# Shaping a minibinder against glycine cleavage system H protein

The binder covers a patch of strands and loops on bacterial glycine cleavage system H protein, where acidic side chains lie alongside an exposed tyrosine and several aliphatic residues.

Target: MKKSKKIFYSEDHLWVMPKGKNTVLVGITEYLISDKDIEKITIDGDENSILYVGDVVGEIITKDDDSIEIILPVSGKLKKINKEVIENPEIILDDPYDQGWLMEIELDQDLSSFSLLTPEEYKQLIEET

Starting minibinder, 78 residues: SEEEAVVAALDRELEELAGPEFPELVERIRRAFRREDFREAGKLAREAGAPVAELVGLARLEYRRAQRVRELRERLAQ

This is the structural model for those sequences.
């Protein structure tokens, strides 16, 4: 049996997928970038630093010079930044929900404690916009 | 407005958590937050410690939610 992946979303258009017992992958949704070409992505913080839900932890600069804030959807310890995506942001446009992950976070509490959205709730959110 | 209520609550809570020990840092956080410079507000909040960092992050989420609701109400009223 191929295990299906569970995915959750934030109101700030990040996705969260459980990876391990208390770790998650975090990336951006297609809605956040609205099909714009990405010039650069920065992530603030070093590996093993503690990050907090709601923090602006980086930014995306588009080729038409928009700046889009990256808003952390969970609190925890930053375990990894995806260097492949930082070096080649086009990966996000090609494969946003698999190869396009940005950060691996070790959670300090249950994932359910962060008011994340189901896919159905996220669909409703982006349709209201 | 709901945004102003979020800011007022944050101002009060910042004073309680860090005002006596870090008065200048708290003022810098307040100014950054009022400018909507949330990246700077978060960086400054982390200098004050974990409780302040968590508070400012949650306040940002509440602020943006209030802003979105207000903008939606304005659009529907037109």

From binder helix 3, R39 forms salt bridges with target D44 and E59, and R46 with target D55. Helix 4 lays A50 and A53 against target Y52, and L61 against target V53 and G54, while its arginines reach target E11, D12 and E69.

Structures and outcomes here all come from computer prediction, with nothing measured in a lab. Each step edits the incumbent, the best binder so far, so an edited residue is always the binder's.

## 1. F22->H and G57->A

With F22->H and G57->A, predicted affinity rises, and both edits carry forward. G57 only grazes target V53, G54 and D55, whereas A57 rests against D55. Loop position 22 makes no lasting contact either way. Elsewhere, binder E54 replaces R46 and A50 against target Y52, R39 and K43 settle against target D44, and R39 loses its hydrogen bond to target T42. Alanine may fill a gap and steady the helix, though its effect is not isolated.

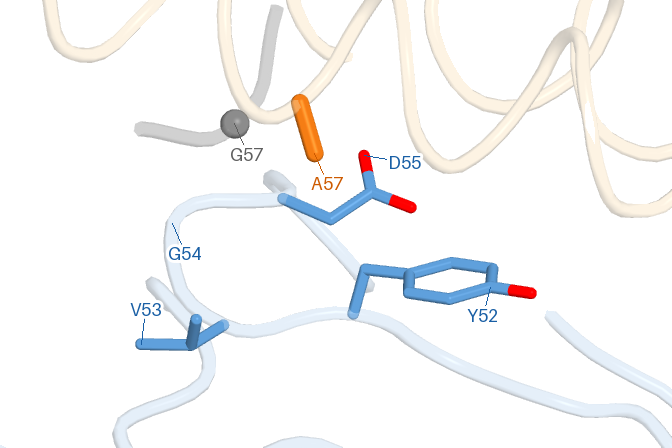
G57->A beside target Y52 to D55, with the old residue gray, the new one orange and the target blue. The close-ups each come from a single predicted structure, whose polar contacts are dashed; the description keeps to bonds found in a majority of the models.

## 2. A50->V and E54->F

A50->V with E54->F gives a far poorer predicted binder. In the incumbent, A50 brushes target Y52 and E54 lies against it. Hydrophobic replacements might seem suited to that ring, but the variant has no reliable placement, so contacts cannot explain the loss.

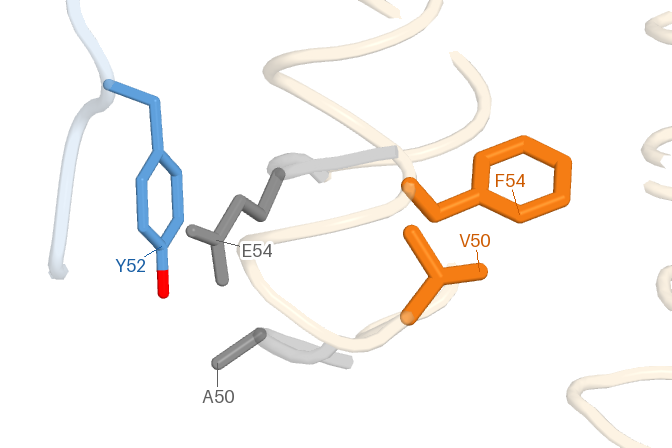
A50->V and E54->F near target Y52, overlaid on the incumbent's pose.

## 3. R46->Y and L61->E

R46->Y and L61->E are predicted to impair binding severely, leaving no trustworthy pose. Tyrosine cannot keep the salt bridge from R46 to target D55. Glutamate replaces a leucine lying on target G54 and brings negative charge toward an acidic surface. Either could be responsible.

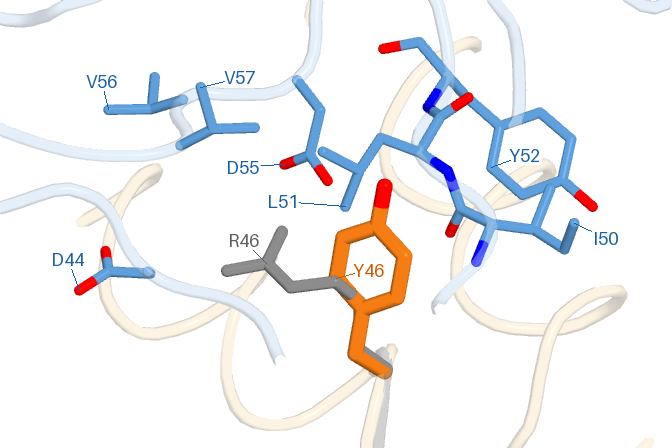
R46->Y near target Y52, D55 and V56, overlaid on the incumbent's pose.

## 4. A53->W and R60->S

After A53->W and R60->S, predicted affinity falls steeply and the pose becomes uncertain. The incumbent's A53 sits against target Y52, where tryptophan may not fit. Its R60 hydrogen-bonds to the backbone of target G54 and leans on target V56 and I71, all probably beyond serine's reach.

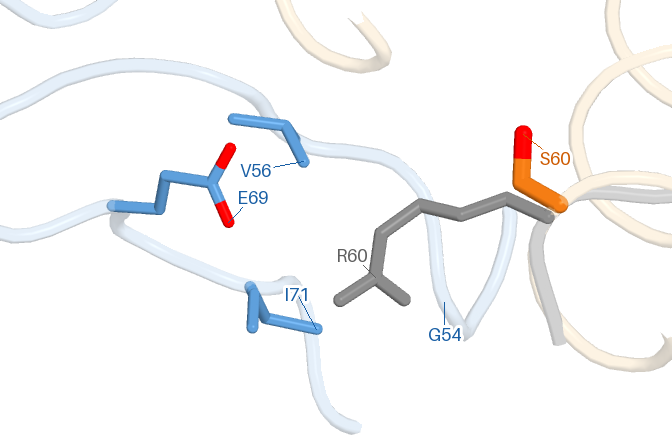
R60->S near target G54, V56 and I71, overlaid on the incumbent's pose.

## 5. R39->K and A50->Y

The pair R39->K and A50->Y is predicted to be very harmful. K39 keeps the salt bridge to target E59 and the contact with target V56, but loses target D44 and G58. Y50, like alanine, hardly meets target Y52. New links from binder R46 to target V56 and binder R64 to target E69 do not compensate. Arginine's broad, forked tip plausibly spans the two acids better than lysine's single amine.

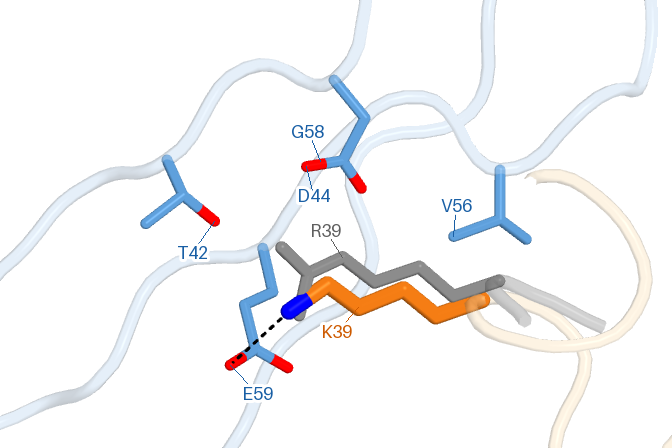
R39->K among target D44, V56, G58 and E59.

## 6. R46->E and E54->Q

Predicted affinity falls sharply with R46->E and E54->Q, and no dependable complex emerges. Reversing the charge at 46 likely turns attraction to target D55 into repulsion. Glutamine keeps roughly the shape that E54 presents to target Y52, but its share of the loss is unknown.

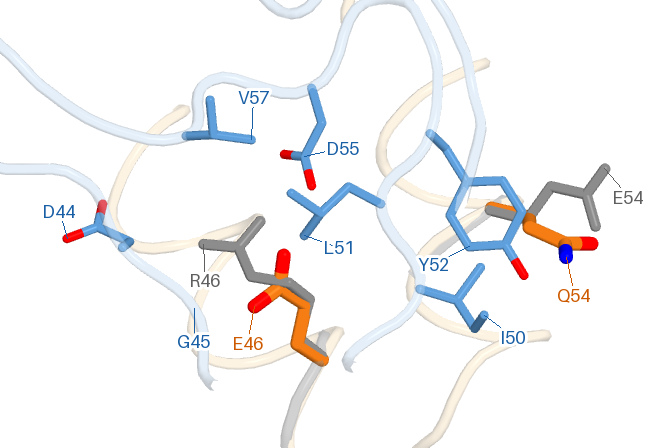
R46->E and E54->Q near target Y52 and D55, overlaid on the incumbent's pose.

## 7. A50->P and E54->L

Combining A50->P with E54->L makes a much poorer predicted binder. Both positions lie on helix 4 beside target Y52. Proline restricts the backbone and leucine removes a charge, but with the placement unresolved, neither can be singled out.

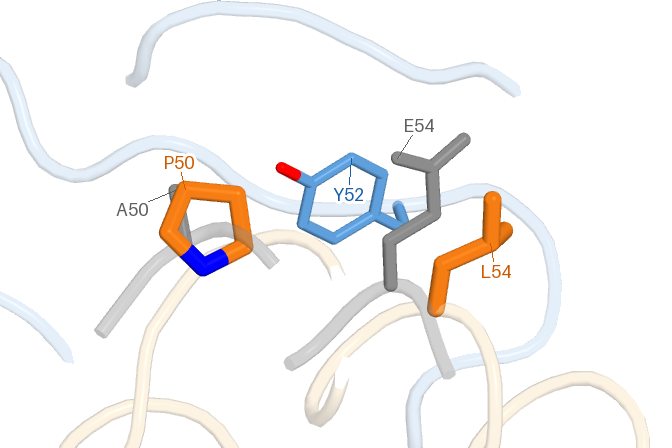
A50->P and E54->L beside target Y52.

## 8. P20->E, E54->Y and Q67->E

Together, P20->E, E54->Y and Q67->E are predicted to impair binding greatly. Of the original residues, only E54 touches the target steadily, at Y52, and the variant finds no convincing pose. That contact may be disturbed, or the new glutamates may affect the fold or repel the acidic target.

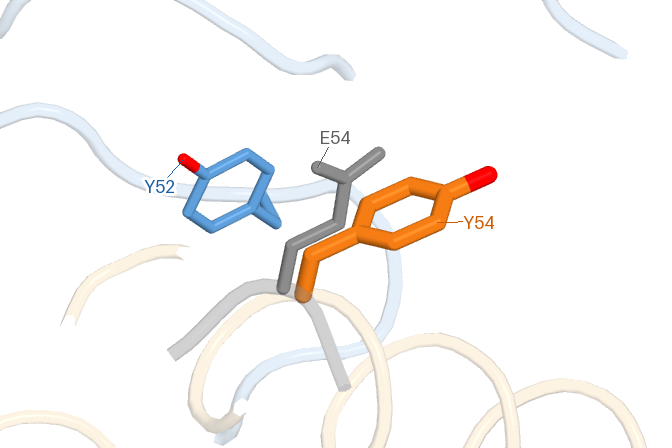
E54->Y beside target Y52.

## 9. E54->D and L61->V

E54->D and L61->V are predicted to be strongly harmful, with no clear docking. Both keep their chemical class but are shorter, so they may fall short of target Y52 and G54, respectively. Both also favor helices less, which could weaken helix 4.

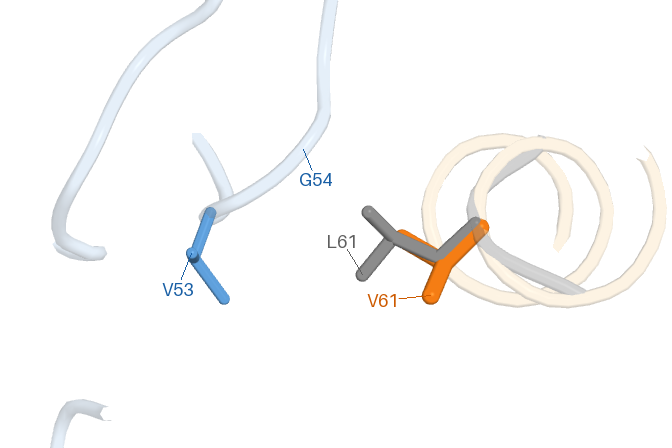
L61->V near target V53 and G54, overlaid on the incumbent's pose.

## 10. R46->E, R60->Y and L61->N

With R46->E, R60->Y and L61->N, predicted affinity falls a long way and the pose is in doubt. The edits replace the partner of target D55 and both residues' contacts around target G54. Losing two positive charges while adding a negative one probably suits this acidic patch badly.

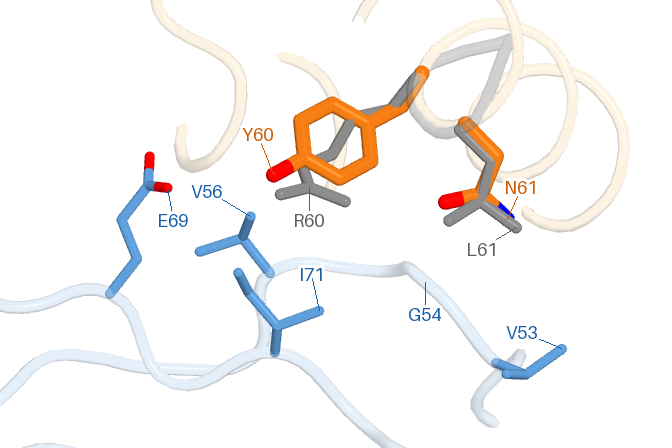
R60->Y and L61->N near target G54, V56 and I71, overlaid on the incumbent's pose.

## 11. A50->G and R68->F

A50->G with R68->F is predicted to be harmless but no improvement, so the incumbent stays. G50 skims target Y52 as alanine does, and F68 gives up the faint contact of R68 with target E11. Neither original side chain appears essential here.

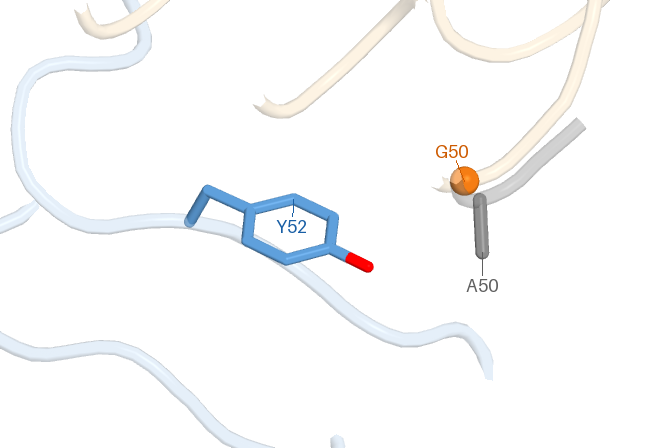
A50->G beside target Y52.

## 12. F38->M, A53->L and R64->L

A far poorer predicted binder results from F38->M, A53->L and R64->L, and it cannot be placed reliably. In the incumbent, F38 lightly touches target V56 and E69, and R64 grazes the same E69. A53 sits directly against target Y52, so crowding is a reasonable suspicion, as in step 4.

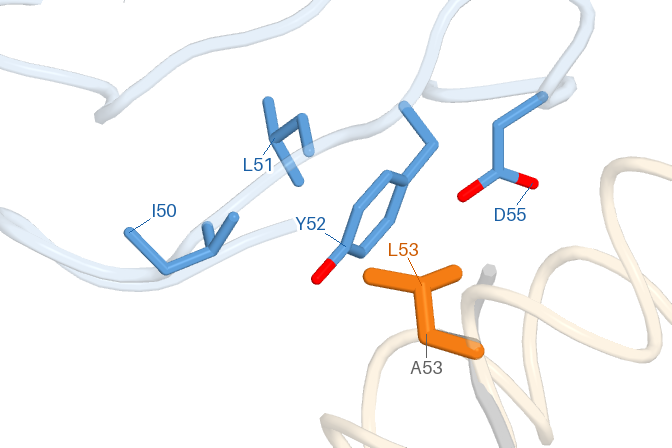
A53->L near target L51, Y52 and D55, overlaid on the incumbent's pose.

## 13. R46->F and A57->R

R46->F and A57->R are predicted to impair binding heavily, with no settled pose. Both original residues contact target D55, and phenylalanine forfeits the salt bridge. Arginine at 57 restores positive charge nearby, but may be too large for alanine's place.

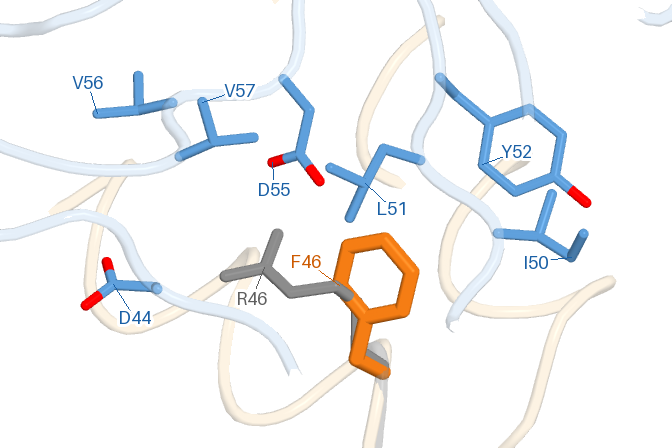
R46->F near target Y52, D55 and V56, overlaid on the incumbent's pose.

## 14. R39->Y, G42->H and L61->Y

Predicted affinity falls drastically with R39->Y, G42->H and L61->Y. Tyrosine cannot reproduce the salt bridges from R39 to target D44 and E59. The other edits add bulk near target D55 and G54, possibly crowding them, though there is no credible pose to check.

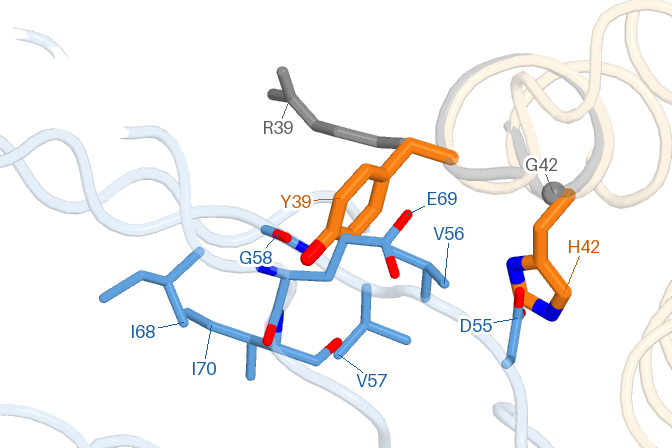
R39->Y and G42->H near target D55, V56 and G58, overlaid on the incumbent's pose.

## 15. K43->R and E54->L

K43->R with E54->L is predicted to be harmful, and the binder adopts a different pose. Position 43 leaves target D44 to touch target S113 and make a backbone hydrogen bond with target S115. Position 54 loses its hold on target Y52. The new contacts apparently do not make up for the old arrangement.

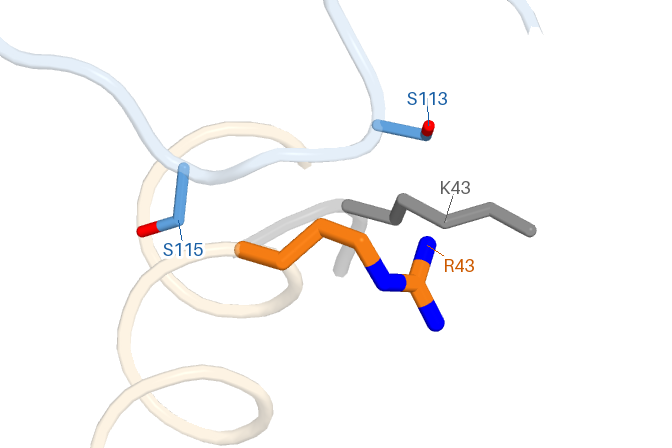
K43->R near target S113 and S115, with the old binder overlaid on the new pose.

## 16. R31->E, A50->P and L58->K

R31->E, A50->P and L58->K give a better predicted binder, which becomes the incumbent. P50 rests against target Y52, which alanine only brushes, while positions 31 and 58 still lack steady target contact. Proline rings often pack well on aromatic rings, which may explain the gain. However, the same proline accompanies a large loss in step 7, so the companion edits matter.

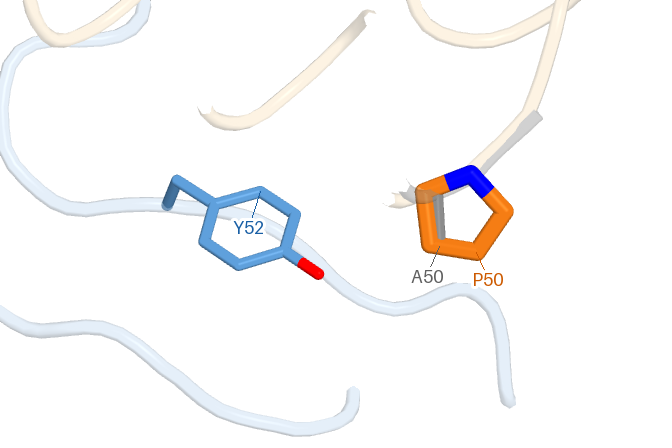
A50->P beside target Y52.

## 17. E54->F and R60->H

E54->F and R60->H are predicted to improve binding, and both are kept. F54 maintains the contact with target Y52, now ring against ring. H60 retains the hydrogen bond to the backbone of target G54 and the contact with target I71, but releases target V56. Binder R46 gains a hydrogen bond to that valine's backbone, A57 reaches target Y52, and R64 forms a salt bridge with target D12. Given the loss in step 2, the value of F54 seems to depend on its surroundings, perhaps P50 or H60.

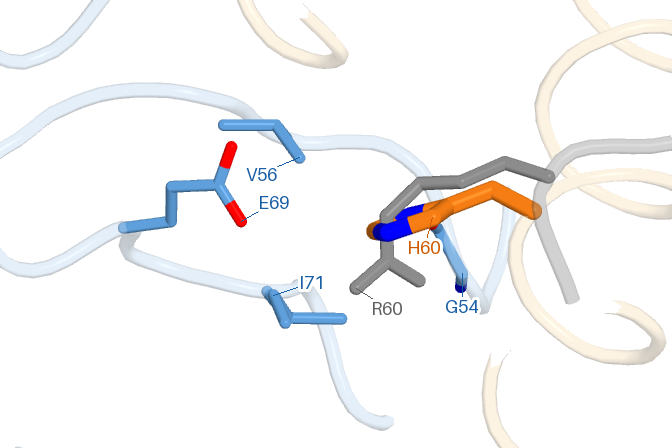
R60->H among target G54, V56, E69 and I71.

## What this target wants

The best design is that of step 17, a far better predicted binder than the start. It carries F22->H, R31->E, A50->P, E54->F, G57->A, L58->K and R60->H.

Final design: SEEEAVVAALDRELEELAGPEHPELVERIREAFRREDFREAGKLAREAGPPVAFLVAKAHLEYRRAQRVRELRERLAQ

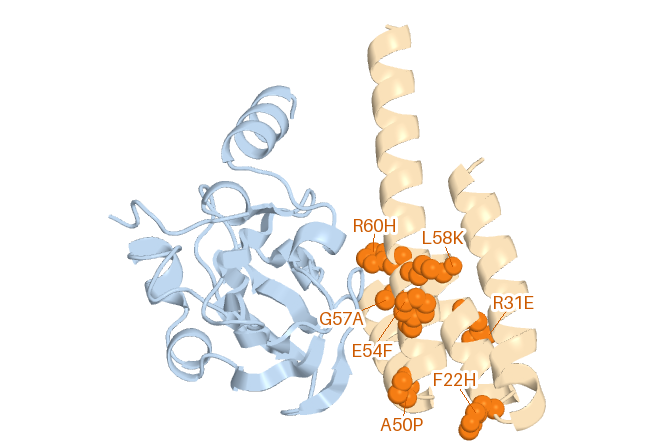
The final complex, with the target pale blue, the binder pale orange and side chains that differ from the start as orange spheres.

The predictions favor arginines facing the target's acids: binder R39 between D44 and E59, and binder R46 at D55. Binder R64 and R68 add salt bridges around target E11 and D12, although R68 appears dispensable in step 11.

Around target Y52, they favor a close nonpolar fit from binder P50, A53, F54 and A57. Position 60 suits a side chain that both hydrogen-bonds to the backbone of target G54 and touches target I71, as histidine and arginine do. Leucine remains the safest choice at 61.

Designs are predicted to fare worse when they replace R39 or R46, enlarge A53 or A57, or add acids facing this surface. Every change at 54 without both P50 and H60 also loses ground. Because the edits always come in groups, these preferences are inferences from combinations and may shift in another background.